Reading a minibinder interface, change by change

The target is the C-terminal domain of a bacterial protein of the Activator of Hsp90 ATPase homologue 1/2-like family: MTYTRRTDTGSRIIKAPPAAIYRALVDPEAVASWRPPKGMRAEILAFEPREGGAFRMTFIYEDGGGHGKTTDSADVFEGRFVELVPNRHVVEVIAFESDDPAFAGTMRIVTTLEPVEGGTNVTVRCEDVPPGIGEDDHREGIASSLENLAAFTET

The starting design is a 90-residue minibinder: MPERVTPEELREVIEYFAERIERLQERIRELVEELREAGGEEAEEILAAIEEHIERLGRVKRLYPGVLRDLVEAIRANLEEDRRTGRPRR

Here is the predicted structure of the unmutated complex.
């Protein structure tokens, strides 16, 4: 683990109270609905929303069954809940299972919920980002995830 | 450090879900009225929109009770703590 690992941050004001957003972060059916990128669905393999609890899910392409991920089903999202503070924040740690040193170590994901006028300012801060994850791609991914979460809670 | 859950926060969450459900139902009613005047592909598009809104409504109704229950339990815990420590207004 090098001292030069990056932190990538994104935020969005979501028009929902912190309690509704927090539930979307810690409910397995909610997570399965909003967390996958567009065109994919999630299967929850483990989801223990408590400090120290494990989570594991896989993202699968939806295309009528024929365009399923081939060999790059490294779409497994796996880690632990480190801290759960209701309605305030969730801290997760994920590890990338790869022989490539560019993905070694763990990445910390801090999602913070701050009440603001008209909603909640939701900030996602990914700390210790492996160098194998491109900065532009990752920031775009964070923004996309926040957009999905917003759609899930606002519509 | 998180603040204690208040009855005001519970009321805000109730109002948020009530408004969200009302908006979804209103949109469905509007789409039904549009459907009465539509045919062919236009009618199929409206039916798809109705189905999408029904799906959204179902998800809201699935999650709503859990959010409320968690807030109620938090308020109950606050009241029990206040009773043990001599509630400020009692």
């Amino acid at each position: 683990m090098t001292y030069t690992r990056r932190t990538d941050t994104g935020s969005r004001i979501i028009k929902a109270p912190p309690a509704a957003i927090y539930r979307a972060l810690v409910d397995p059916e909610a997570v399965a609905s909003w967390r996958p990128p567009k065109g994919m669905r999630a299967e929850i393999l483990a989801f223990e929303p408590r400090e120290g609890g494990a989570f594991r899910m896989t993202f699968i392409y939806e295309d009528g069954g024929g365009h399923g991920k081939t060999t790059d089903s490294a779409d497994v999202f796996e880690g632990r809940f480190v801290e759960l503070v209701p309605n305030r924040h969730v801290v997760e740690v994920i590890a990338f299972e790869s022989d490539d040193p560019a993905f070694a170590g763990t990445m910390r994901i801090v999602t913070t919920l701050e009440p603001v006028e008209g909603g909640t300012n939701v900030t996602v801060r990914c700390e210790d980002v492996p160098p194998g994850i491109g900065e532009d791609d990752h920031r775009e991914g964070i923004a996309s995830s926040l957009e999905n979460l917003a759609a899930f809670t606002e519509t | 450090m998180p603040e204690r859950v208040t009855p005001e926060e519970l009321r805000e969450v109730i109002e948020y879900f009530a408004e969200r459900i009302e908006r979804l139902q209103e949109r469905i009613r509007e789409l039904v009225e549009e459907l009465r005047e539509a045919g062919g592909e236009e009618a199929e598009e409206i039916l798809a929109a109705i189905e999408e809104h029904i799906e959204r409504l179902g998800r809201v109704k699935r999650l709503y009770p859990g959010v409320l229950r968690d807030l109620v339990e938090a308020i109950r815990a606050n009241l029990e703590e206040d009773r043990r420590t001599g509630r400020p207004r009692r």

The site includes a nonpolar patch at target P17, A19 and A20, the charged target residues R23, D27 and E29, and the target's tail around F152. Two binder helices lie against it. All structures and binding effects here come from calculation, and only experiments could confirm them. Each step changes the template, meaning the best design so far, and is compared with it.

Step 1. What happens with F17W in the binder's first helix and L63A and G66P in its second? Prediction: The combination is strongly deleterious. In the template, F17 rests on target A20, L63 meets target D27 and F152, and the backbone of G66 hydrogen-bonds to target R23. The variant cannot be placed reliably. Proline may distort the helix, but the three effects are inseparable here.

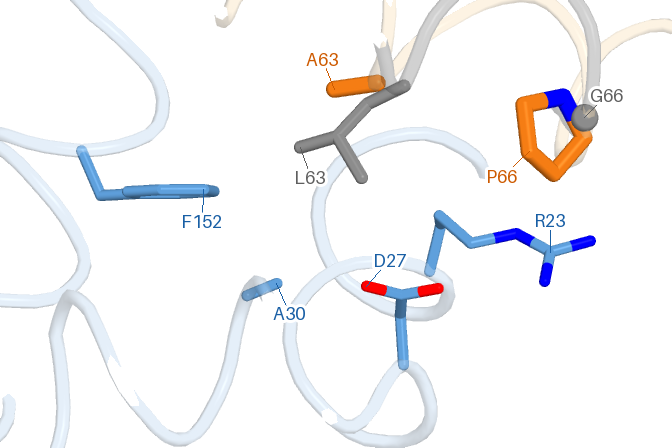
L63A and G66P overlaid on the template's pose near target R23, D27 and F152, with old side chains gray, new ones orange and target residues blue. The close-ups each come from a single predicted structure, whose polar contacts are dashed; the text goes by what most predictions agree on, which may be fewer bonds.

Step 2. How does R59M, in the second helix, affect binding? Prediction: The variant binds much more tightly. Arginine lies against target F152 alone, whereas methionine also reaches target E29 and A30. A flexible, nonpolar chain probably fills this spot without the cost of burying a charge. This design becomes the template.

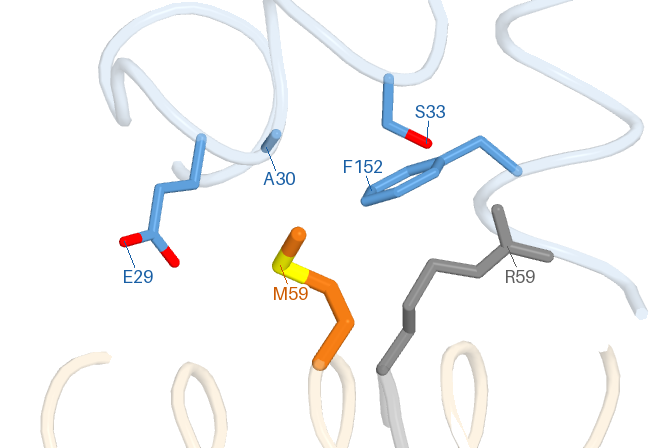
R59M beside target E29, A30, S33 and F152.

Step 3. What about loop change E3Y with V13E and Y16W in the first helix? Prediction: Binding is far weaker. E3 only grazes target R88, but V13 covers target P17, and Y16 spans target A16, P17 and A20 while hydrogen-bonding to the target's T153 backbone. No dependable pose remains. Charge against a nonpolar patch and loss of the tyrosine hydroxyl are both plausible causes.

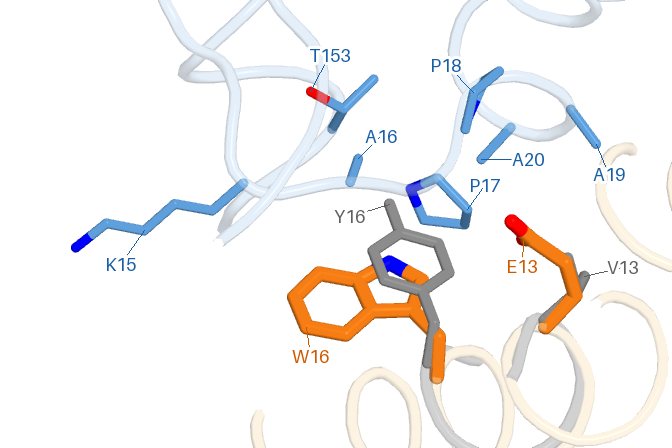
Y16W and V13E on the template's pose, near target A16, P17, A20 and T153.

Step 4. What does M59N do? Prediction: It is deleterious. Asparagine keeps the contact with target F152 but loses target E29 and A30, presumably because it is too short and polar to cover that surface. M59 stays.

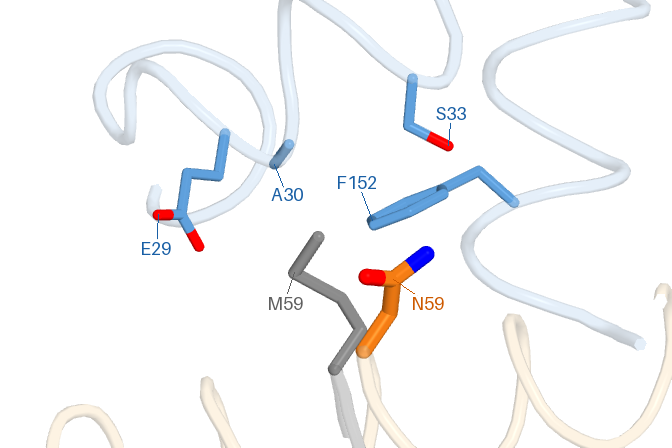
M59N with target E29, A30, S33 and F152.

Step 5. How do R20N, M59Y and L63D fare together? Prediction: The design binds far more weakly. Binder R20, in the first helix, hydrogen-bonds to the backbone of target F152 and T155, while M59 and L63 both touch the target's F152. The variant's position is uncertain. Asparagine may fall short of the tail, tyrosine may crowd it, and aspartate may repel target D27.

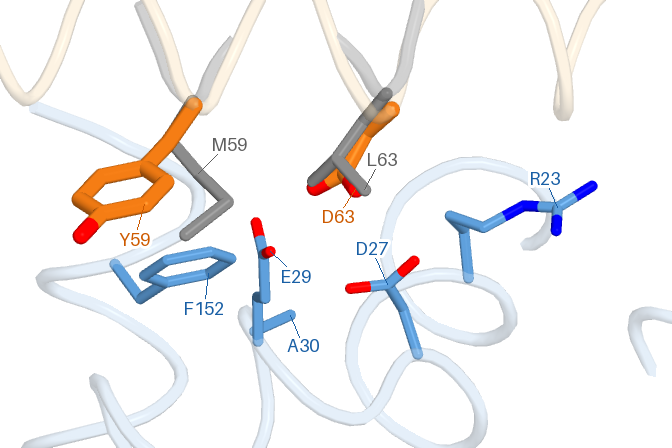
M59Y and L63D superimposed on the template's pose, by target D27, E29 and F152.

Step 6. What follows from E3D and Y16P? Prediction: The pair is strongly deleterious, leaving no clear binding arrangement. E3 has little contact to lose, so suspicion falls on Y16P, which removes the ring covering target P17 and A20 and puts proline into a helix.

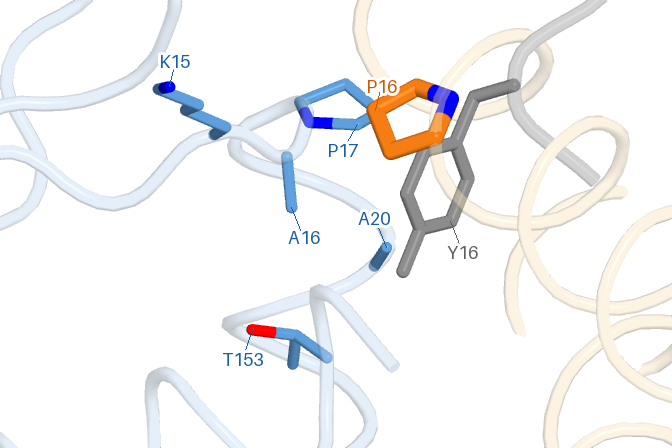
Y16P placed on the template's pose, near target A16, P17, A20 and T153.

Step 7. What does L63A do alone? Prediction: Binding is much weaker. Leucine sits among target R23, D27 and F152, and with alanine the model no longer settles on a pose. This isolated change suggests that the interface depends on leucine's nonpolar bulk.

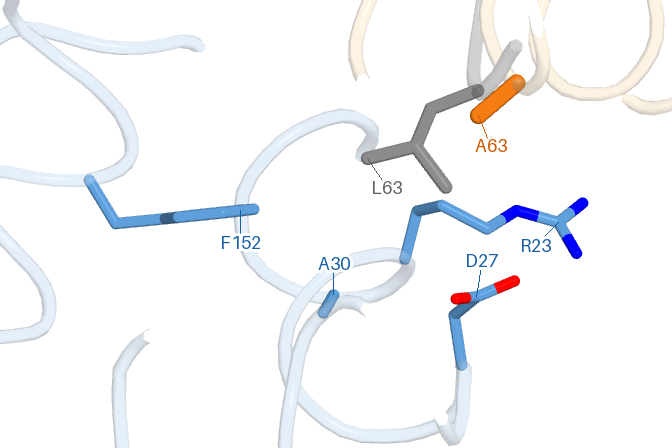
L63A overlaid on the template's pose, among target R23, D27, A30 and F152.

Step 8. What if V13M accompanies M59R? Prediction: The result binds far more weakly and has no trustworthy pose. M59R undoes the favorable change beside target E29, A30 and F152. Yet the starting design has a defined pose with R59, so methionine may also fit less well than valine against target P17.

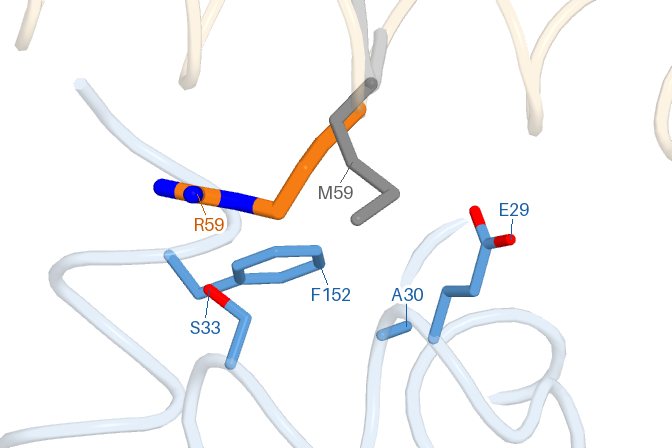
M59R on the template's pose, beside target E29, A30 and F152.

Step 9. How does the site respond to F17W, V67M and L71F? Prediction: The set is strongly deleterious. F17 touches target A20, while V67 and L71, in the second helix, touch target A19, with V67 also meeting target R23. The variant cannot be positioned with confidence. Every replacement is larger, so crowding is a reasonable guess.

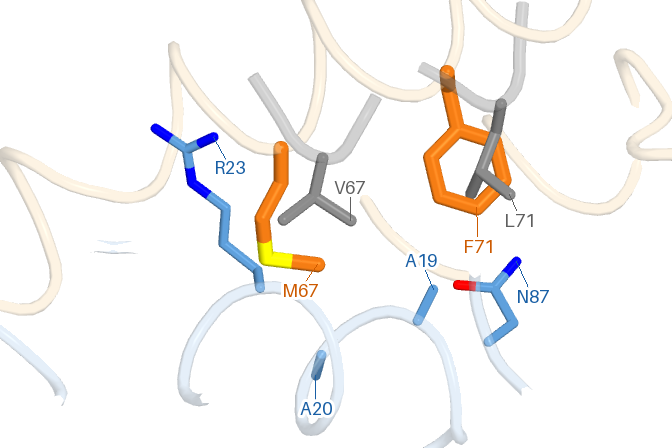
V67M and L71F near target A19, A20, R23 and N87.

Step 10. What comes of pairing E3Y with V67A? Prediction: The design binds more tightly. Y3, like the glutamate before it, only brushes target R88. A67 keeps target A19 but gives up target R23, and binder R62 gains contact with target D27. A smaller residue at 67 may let the helix settle closer, though neither change is tested alone. Both enter the template.

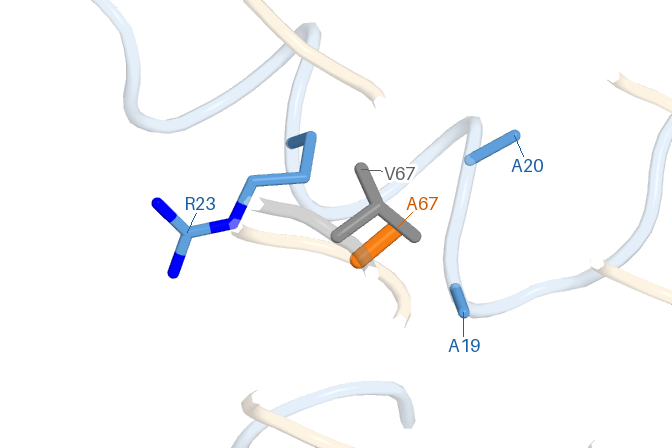
V67A facing target A19, A20 and R23.

Step 11. What is the effect of Y16N with M59L? Prediction: The pair is deleterious. L59 touches the same target residues as methionine, but N16 retains only target P17, losing A16, A20 and the hydrogen bond to T153. Binder R56 gains contacts with target S33 and F152, while binder R62 leaves target D27. The missing tyrosine is the likelier cause.

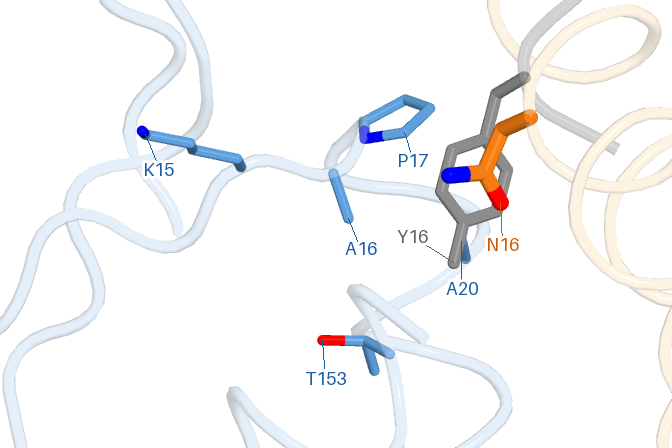
Y16N beside target A16, P17, A20 and T153.

Step 12. How do A67S and D70K, both in the second helix, compare with the template? Prediction: The variant binds much more weakly. D70 forms a salt bridge with target R23, which lysine scarcely reaches and probably repels. S67 only skims target A19, where alanine packs. Binder R62 and L63 also lose contact with target D27 and A30, respectively.

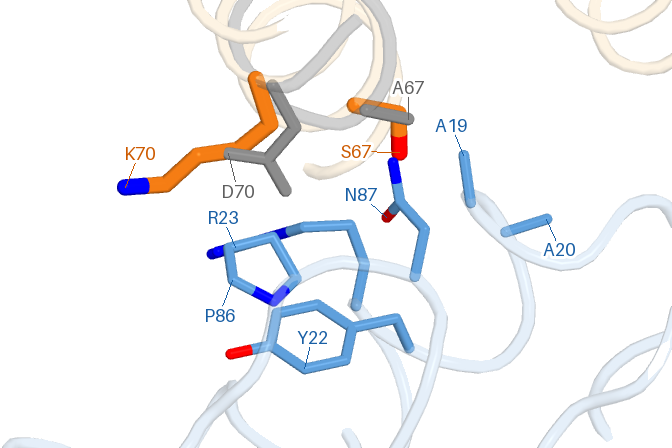
D70K and A67S near target A19, Y22, R23 and P86.

Step 13. What happens with V13A, R20Y and D70A? Prediction: Binding is far weaker, and no reliable pose emerges. The changes shrink the side chain on target P17, replace the arginine bonded to the target's tail and remove the acid paired with target R23. Any of these could matter.

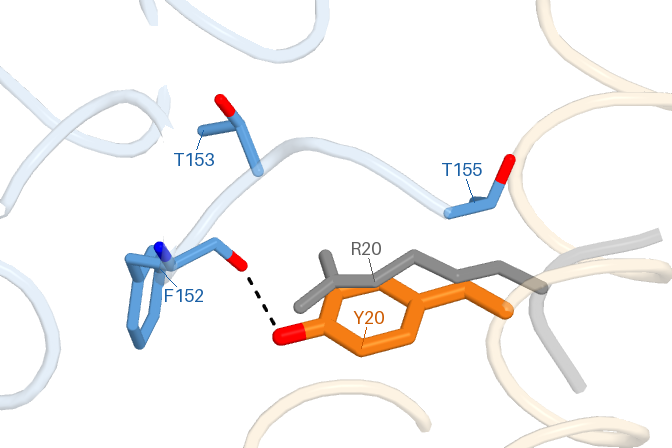
R20Y next to target F152, T153 and T155.

Step 14. And R20Q, M59E and L63G? Prediction: Together they are strongly deleterious, with the binder's placement unresolved. Glutamine may not reproduce arginine's hydrogen bonds to the target backbone, glutamate brings a like charge near target E29, and glycine removes the leucine that packs against target R23, D27, A30 and F152.

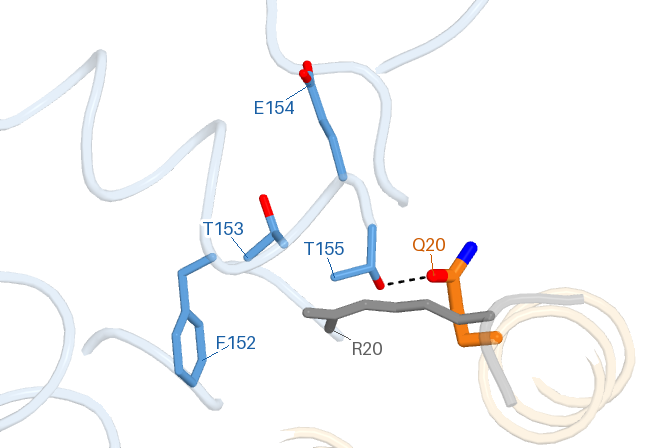
R20Q alongside target F152, T153, E154 and T155.

Step 15. What do E22R in the first helix and A74I and I75L in the second do? Prediction: The combination is beneficial and is kept. None of the original residues touches the target steadily, and of the new ones only I74 does, reaching target N87. Binder Y3 also gains target N87 and binder V13 gains target A19, while binder R23 loses its hydrogen bond to the target's E154 backbone. A wider contact surface may explain the gain, but no single change can be credited.

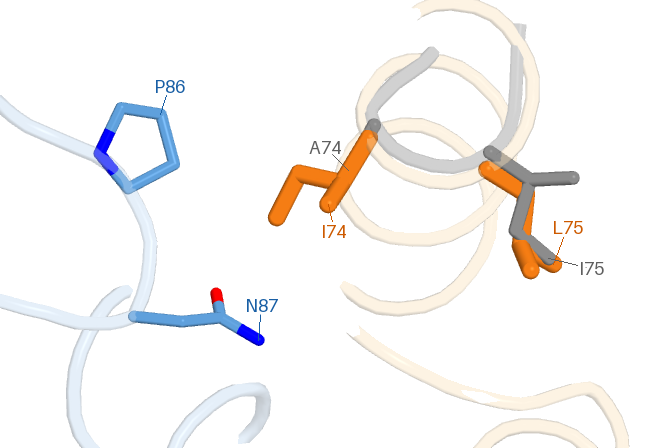
A74I and I75L with target P86 and N87.

The best design overall comes from step 15 and carries E3Y, E22R, R59M, V67A, A74I and I75L. It has a confidently modelled interface and is predicted to bind much more tightly than the starting design.

Its sequence is: MPYRVTPEELREVIEYFAERIRRLQERIRELVEELREAGGEEAEEILAAIEEHIERLGMVKRLYPGALRDLVEILRANLEEDRRTGRPRR

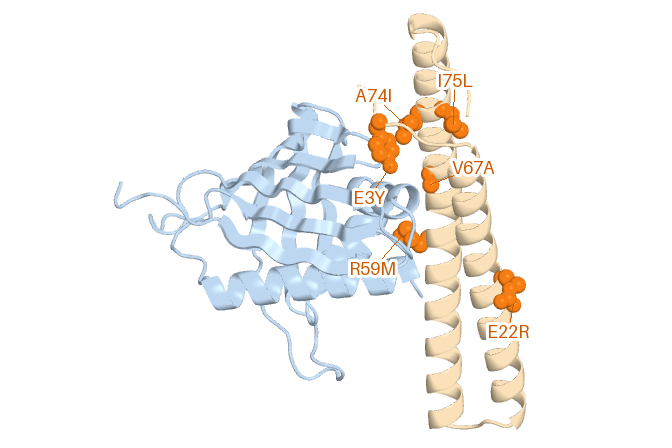
The final complex, with the target pale blue, the binder pale orange and side chains that differ from the start as orange spheres.

For this target, the predictions favor nonpolar side chains around its F152, with methionine at binder position 59 and leucine at 63 best supported. Evidence from combined changes favors covering target P17, A19 and A20 with binder V13, Y16, F17, L71 and a small A67. The favored design also keeps binder R20 hydrogen-bonded to the backbone of the target's tail, and pairs binder D70 with target R23 and binder R62 with target D27 and E29. Binder Y3 and I74 extend the contact to target N87.

The predictions argue against shrinking binder position 63 or placing arginine or asparagine at 59. Less directly, they discourage proline in the helices, replacing Y16 or R20, extra bulk against target A19 and A20, and a positive charge facing target R23.